# A helical minibinder against the UPF0237 protein ENN66_06895

The target was the bacterial UPF0237 protein ENN66_06895, or possibly one domain of it. Its site lay mainly on β-strands, where aliphatic side chains mixed with polar and charged ones. All structures and outcomes here were computed with a structural model and, though plausible, have not been checked by measurement.

Target sequence: MDYNNNQADKDLAVVLVVGRDRSGIVAQISDFLWKEEINIEDISQKIMQGIFVMAMLVDLANARSDLGVLAPKIEKLGDKIGLSIQIQHQRIFTAMHRV

Starting binder: SAEERQRFLSIAAKALREILQEFPPEERRALKRLLFKAIAKQAGEDLDVDDLSDEEFQRRARRIVRKHLPPEVAADFEALLAQ

In silico complex, binder last:
Amino acid sequence: MDYNNNQADKDLAVVLVVGRDRSGIVAQISDFLWKEEINIEDISQKIMQGIFVMAMLVDLANARSDLGVLAPKIEKLGDKIGLSIQIQHQRIFTAMHRV
Amino acid sequence: SAEERQRFLSIAAKALREILQEFPPEERRALKRLLFKAIAKQAGEDLDVDDLSDEEFQRRARRIVRKHLPPEVAADFEALLAQ
Repeated sequence: MDYNNNQADKDLAVVLVVGRDRSGIVAQISDFLWKEEINIEDISQKIMQGIFVMAMLVDLANARSDLGVLAPKIEKLGDKIGLSIQIQHQRIFTAMHRV
Repeated sequence: SAEERQRFLSIAAKALREILQEFPPEERRALKRLLFKAIAKQAGEDLDVDDLSDEEFQRRARRIVRKHLPPEVAADFEALLAQ
């Protein structure tokens, strides 16, 4: 078959960012995702009393790294810039594979 | 300080509640599981969310936040689970 896109359309994951608000957060995280060739499907953020929270829906279908490699890398980025950053596959793919 | 950490966590939980409203229910589920897995890891607990039913996930997540967080903070995070 000529490409893998003829199966499930996307490989969705959620990225959660929490920490004290500071300049350049979105830029640094977006740069990381761009270098991994990860498409951002949706983004929601809130700043409340100096605290930054962001959730991103991302598509890992074309990512350079699998999640096992990607998760420690983005967590280390978070540690470096003083934020908690976590990533996890969305359950939709897991349910499709089980059913 | 403990008071600063408590205030940080309460505010973060409230911000997360607002963010969750912007997502359809199936994405909320993934967000909640990611959040509570991170809380469990920070508390030294293991919360494996991949195979849990929603009921089992909520039960374990409530136990962890009640065990490790002050009551007011735990209540804020429990409100996220109800969403």

The binder began as the running best, with its first two helices against the strands. Every edit was made in the binder.

## 1. Glu18 to Leu, Glu22 to Leu, Arg29 to Lys and Val49 to Ala

In helix 1, Glu18 formed a salt bridge with target Lys46, and Glu22 hydrogen-bonded to target Ser44. Arg29 in helix 2 had no lasting partner, and loop residue Val49 grazed target Gln88.

The mutant was predicted to bind much more weakly. It could not be placed reliably on the target, so the loss of the polar pairings was only a possible cause.

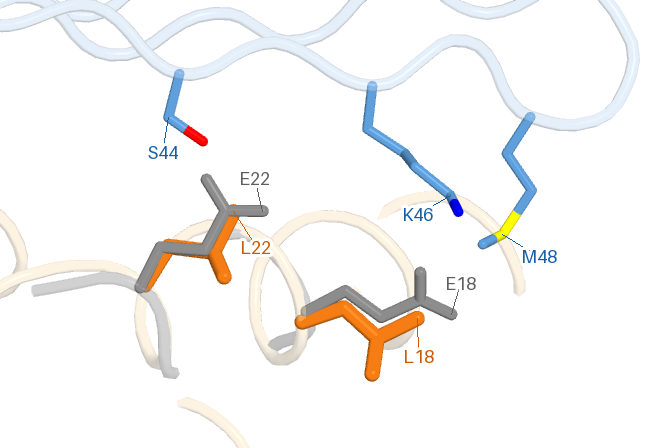
Glu18 and Glu22 to Leu, overlaid on the earlier pose near target Ser44, Lys46 and Met48, with old side chains gray, new ones orange and target residues blue. The close-ups each come from a single predicted structure, whose polar contacts are dashed; the description keeps to bonds found in a majority of the models.

## 2. Ala15 to Ser and Leu35 to Glu

Ala15 in helix 1 sat against target Lys46, Met48 and Val53, while Leu35 in helix 2 met target Leu16.

A weaker binder was expected. Ser15 lost Met48, and Glu35 only brushed target Leu16. Polar groups probably suited these greasy neighbors poorly, though neither edit was tested alone.

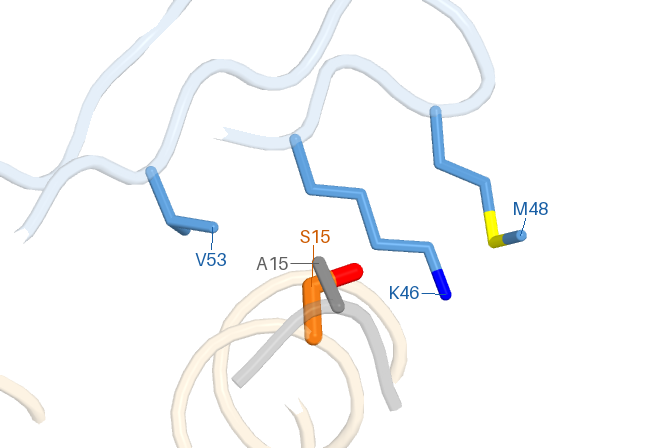
Ala15 to Ser beside target Lys46, Met48 and Val53.

## 3. Lys14 to Arg and Glu22 to Asp

On helix 1, Lys14 skimmed target Met48, and Glu22 held its hydrogen bond to target Ser44.

This mutant was predicted to bind more tightly and became the running best. Arg14 remained peripheral, whereas Asp22 kept the bond and also nestled against Ser44. The shorter acid may have fitted more closely, but its share was not isolated.

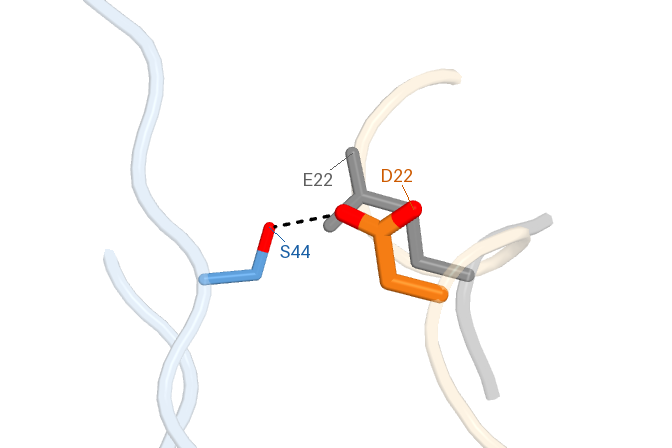
Glu22 to Asp beside target Ser44.

## 4. Val49 to Ile

From its loop, Val49 only just reached target Gln88.

Predicted binding was essentially unchanged, and the edit was not kept. Ile49 made fuller contact with Gln88, but an extra methyl group against a polar residue apparently offered little.

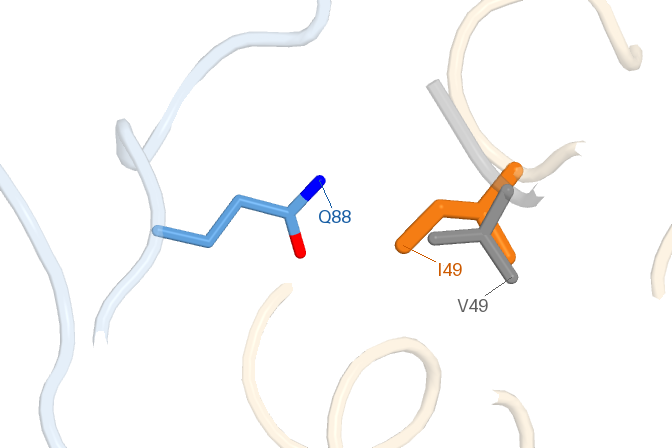
Val49 to Ile beside target Gln88.

## 5. Ile19 to His and Leu31 to Tyr

Ile19 in helix 1 lay across target Ser44, Gln45, Lys46, Val53 and Met54. Leu31 in helix 2 rested on target Val14 and Ala55.

The mutant was expected to be a far weaker binder, and no dependable arrangement emerged. Bulky rings bearing polar groups may have been hard to bury in the middle of the interface.

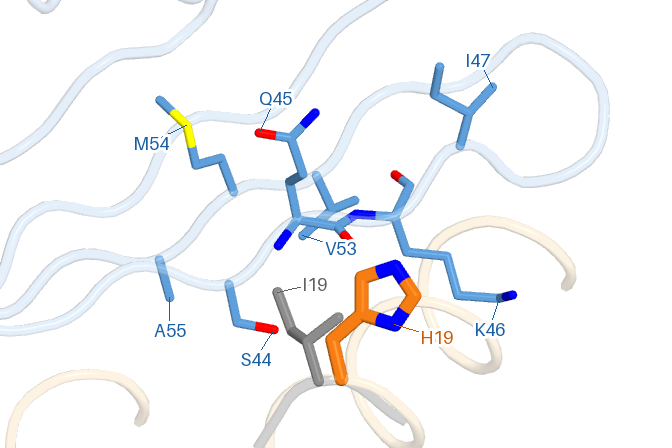
Ile19 to His, overlaid on the earlier pose near target Ser44, Lys46, Val53 and Met54.

## 6. Glu27 to Val

Early in helix 2, Glu27 touched target Leu57 and hydrogen-bonded to target Gln90.

With this edit alone, the binder was predicted to bind more tightly, and it became the running best. Val27 gave up the bond but stayed against Leu57. A compact, uncharged side chain probably cost less to withdraw from water than a carboxylate.

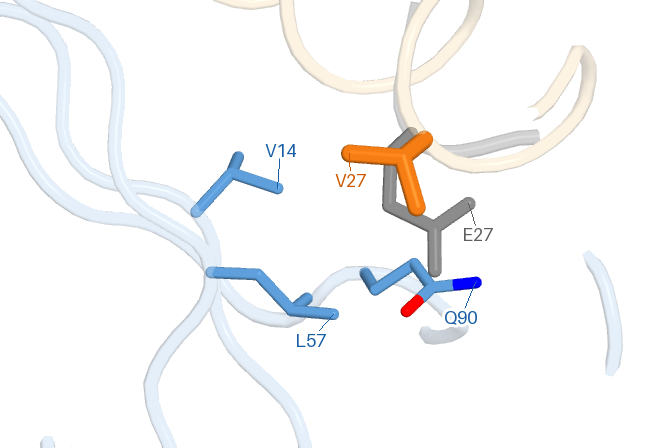
Glu27 to Val among target Val14, Leu57 and Gln90.

## 7. Arg29 to Lys, Ala30 to Thr, Ala38 to Ile and Asp50 to Ile

In helix 2, Arg29 lacked a stable partner, Ala30 met target Val14 and Gln90, and Ala38 grazed target Gln86. Loop residue Asp50 touched target Ile92.

The mutant was expected to be a stronger binder, and all four edits were carried forward. Lys29 leaned on target Phe93, Thr30 hydrogen-bonded to Gln90, and Ile38 covered target Ser84 and Gln86. Ile50 met target Gln88 and made a backbone hydrogen bond to target Arg91. Broader coverage by helix 2 plausibly helped, although no single edit could be credited.

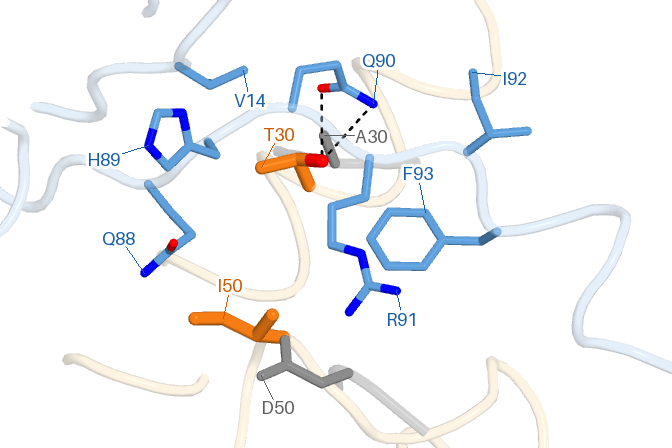
Ala30 to Thr and Asp50 to Ile near target Val14, Gln88, Gln90 and Arg91.

## 8. Ile50 to Asp

This reversal removed the isoleucine lying against target Gln88.

The mutant was predicted to bind about as tightly, so Ile50 stayed. Asp50 hydrogen-bonded to Gln88 and retained the backbone bond to target Arg91. The previous gain therefore probably came from among the helix 2 edits.

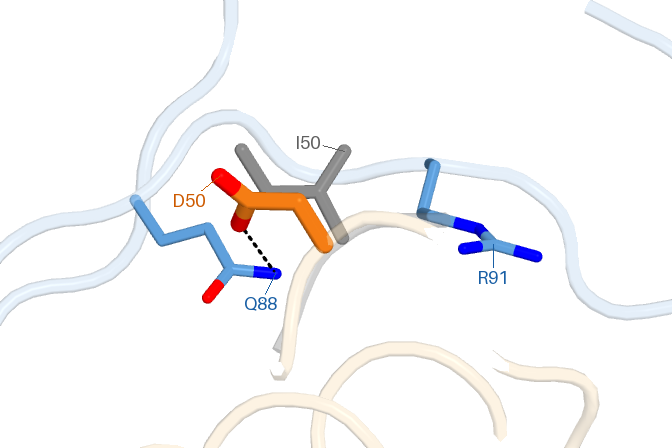
Ile50 to Asp beside target Gln88 and Arg91.

## 9. Leu16 to Glu, Glu18 to Gln, Val27 to Lys and Gln42 to His

Binder Leu16 touched target Val53, Glu18 paired with target Lys46, Val27 now met target Gln90, and Gln42 in helix 2 brushed target Ser84.

Much weaker binding was predicted. Glu16 and Gln18 kept only faint contacts, although Lys27 reached target Leu57 and His42 hydrogen-bonded to Ser84. Losing the salt bridge and placing charges beside hydrophobic residues probably outweighed those additions.

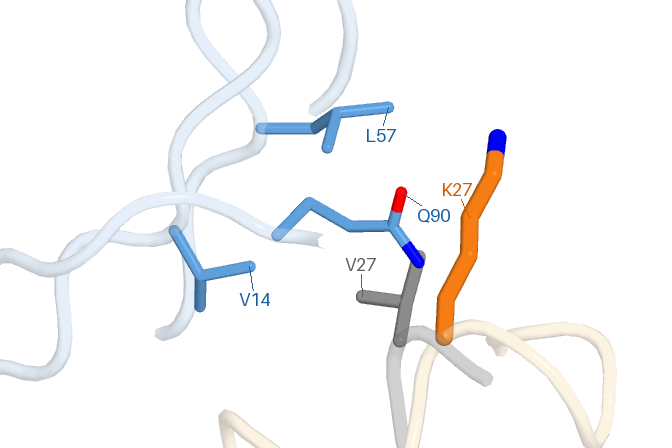
Val27 to Lys among target Val14, Leu57 and Gln90.

## 10. Ile11 to His, Leu16 to Phe, Phe23 to Val and Lys29 to Ala

In helix 1, Ile11 met target Met48, Gln49 and Ile51, and Leu16 met target Val53. Loop residue Phe23 covered target Asp42, Ser44 and Ala55, while Lys29 touched target Phe93.

The mutant was expected to be a comparable binder and was not adopted. His11 lost Met48, Val23 kept only glancing contacts and Ala29 disengaged, but Phe16 also reached target Leu16. Its larger ring may have offset the losses.

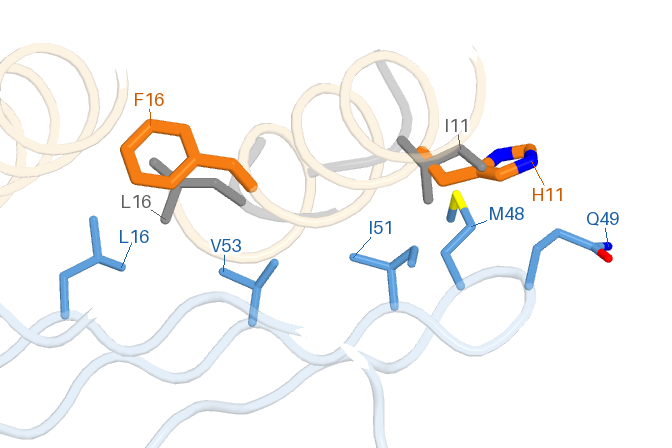
Ile11 to His and Leu16 to Phe near target Leu16, Met48, Gln49, Ile51 and Val53.

## 11. Ile19 to Val

Ile19 spanned the target's Ser44 to Lys46 stretch and its Val53 and Met54.

Predicted binding hardly moved, and Ile19 was retained. Val19 lost Val53 and Met54 but held the rest, suggesting that a smaller branched aliphatic residue sufficed.

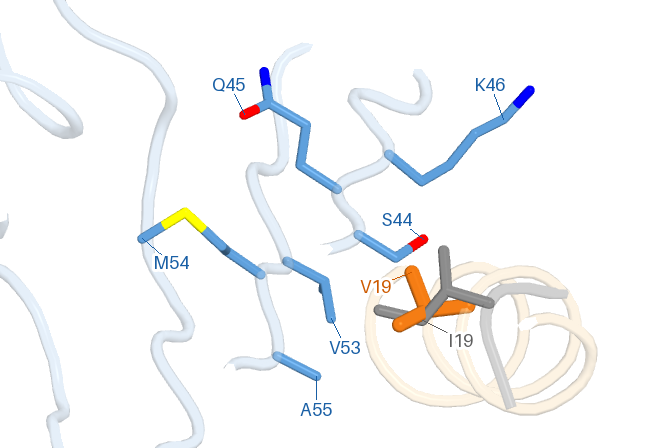
Ile19 to Val near target Ser44, Gln45, Lys46, Val53 and Met54.

## 12. Phe8 to Lys, Glu26 to Phe, Leu34 to Asn and Lys41 to Arg

Phe8 in helix 1 covered target Val18, Gly19 and Ile51. In helix 2, Glu26 hydrogen-bonded to target Gln90, Phe93 and Thr94, Leu34 lay on target Val14, Leu16 and Gln86, and Lys41 formed a salt bridge with target Glu75.

The mutant was predicted to bind more weakly. Lys8 retained only Ile51, Phe26 retained only Gln90, and Arg41 lost the bridge. Asn34 gained hydrogen bonds to the target's backbone and Gln88, which apparently did not repay the combined losses.

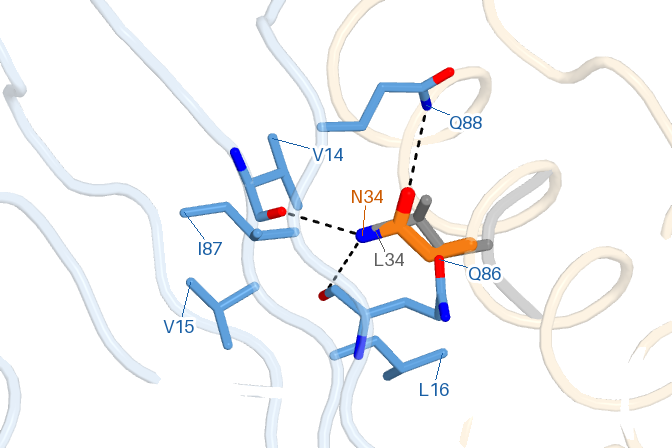
Leu34 to Asn among target Val14, Leu16, Gln86 and Gln88.

## 13. Leu16 to Pro

Binder Leu16 contacted target Val53 from within helix 1.

The result was expected to be a weaker binder. Pro16 still touched Val53, but binder Ala15 and Ile19 lost target Lys46. Proline lacks the amide hydrogen needed for helical bonding and probably distorted this segment.

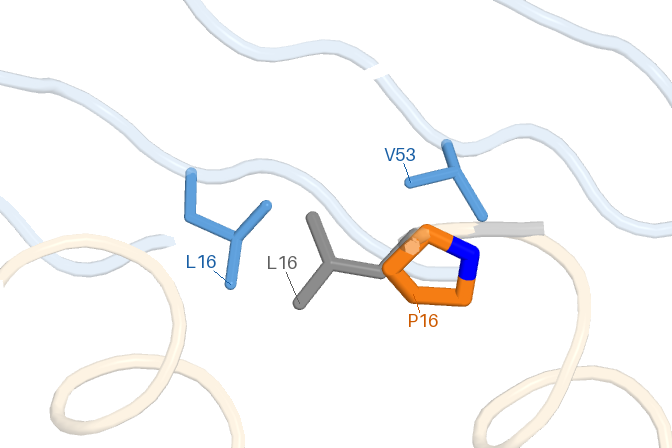
Binder Leu16 to Pro beside target Leu16 and Val53.

## 14. Phe23 to Leu and Leu31 to Asp

Phe23 rested on target Asp42, Ser44 and Ala55, and Leu31 on target Val14, Leu16 and Ala55.

This mutant was predicted to bind far more weakly. The binder shifted, Leu23 moved to Val14, and Asp31 held no persistent contact. Since Phe23 had been replaced without net cost in mutant 10, a charge facing the hydrophobic patch was the likelier, though unproven, cause.

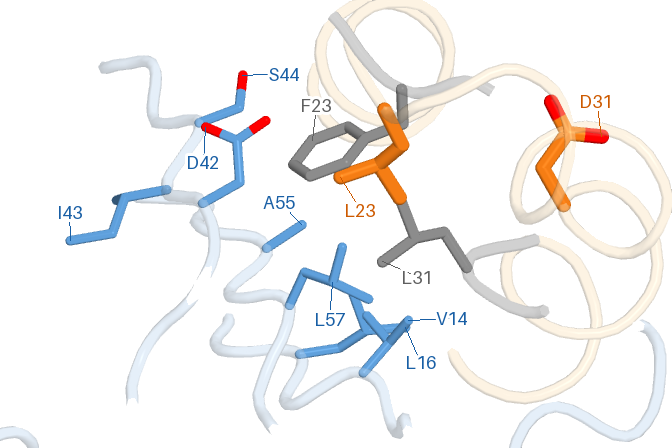
Phe23 to Leu and Leu31 to Asp near target Val14, Leu16, Asp42, Ser44 and Ala55.

## 15. Val27 to Tyr and Thr30 to Tyr

Val27 touched target Gln90, while Thr30 hydrogen-bonded to it and met target Val14.

Weaker binding was predicted. Tyr27 spread onto target Leu12, Val14 and Leu57, but Tyr30 lost Val14 and the bond, and binder Asp22 parted from target Ser44. The rings may have been too large for the helices to seat properly.

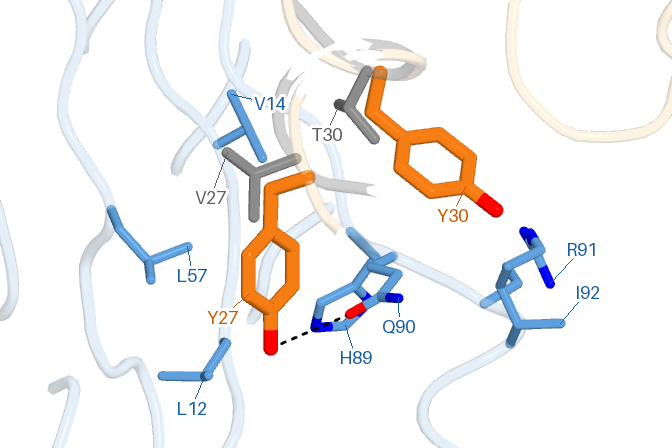
Val27 and Thr30 to Tyr near target Leu12, Val14, Leu57 and Gln90.

## 16. Ile38 to Thr

Ile38 in helix 2 lay against target Ser84 and Gln86.

The mutant was expected to bind about equally well, and Ile38 remained. Thr38 hydrogen-bonded to Gln86, so this polar edge seemed to accept bonding in place of nonpolar contact.

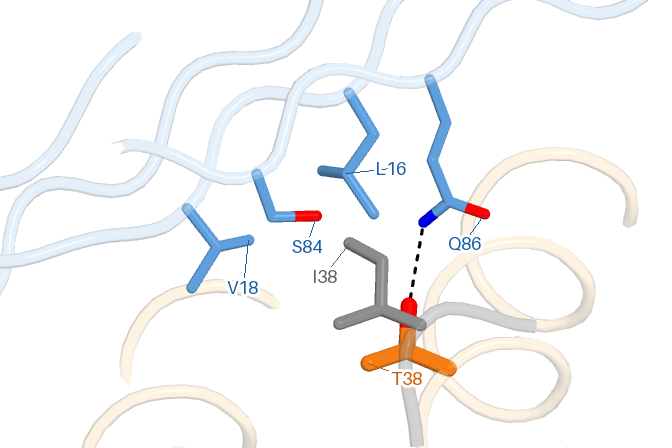
Ile38 to Thr near target Leu16, Val18, Ser84 and Gln86.

## What the target wanted from a binder

The overall best was mutant 7, predicted to bind much more tightly than the start. It carried Arg14, Asp22, Val27, Lys29, Thr30, Ile38 and Ile50.

Final binder: SAEERQRFLSIAARALREILQDFPPEVRKTLKRLLFKIIAKQAGEDLDVIDLSDEEFQRRARRIVRKHLPPEVAADFEALLAQ

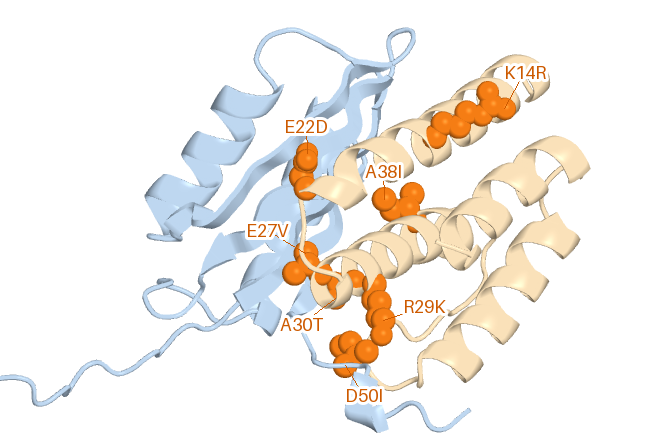
The final complex, with the target pale blue, the binder pale orange and side chains differing from the start as orange spheres.

The predictions favored a hydrophobic center: a branched aliphatic residue at binder position 19, and leucines at 31 and 34 over target Val14 and Leu16. Nonpolar binder residues at 8, 15, 16 and 35 extended this face toward target Met48, Ile51 and Val53. At binder position 27, valine was favored over glutamate, the only gain traced to a single edit.

Around that center, the favored design kept polar partners: binder Glu18 with target Lys46, Asp22 with target Ser44, Glu26 with target Thr94, Thr30 with target Gln90, and Lys41 with target Glu75. Binder positions 38, 49 and 50 allowed some latitude.

The predictions disfavored proline within helix 1 and, judging from combined edits, charges on the hydrophobic face, large polar rings in tight positions, and removal of the salt bridges.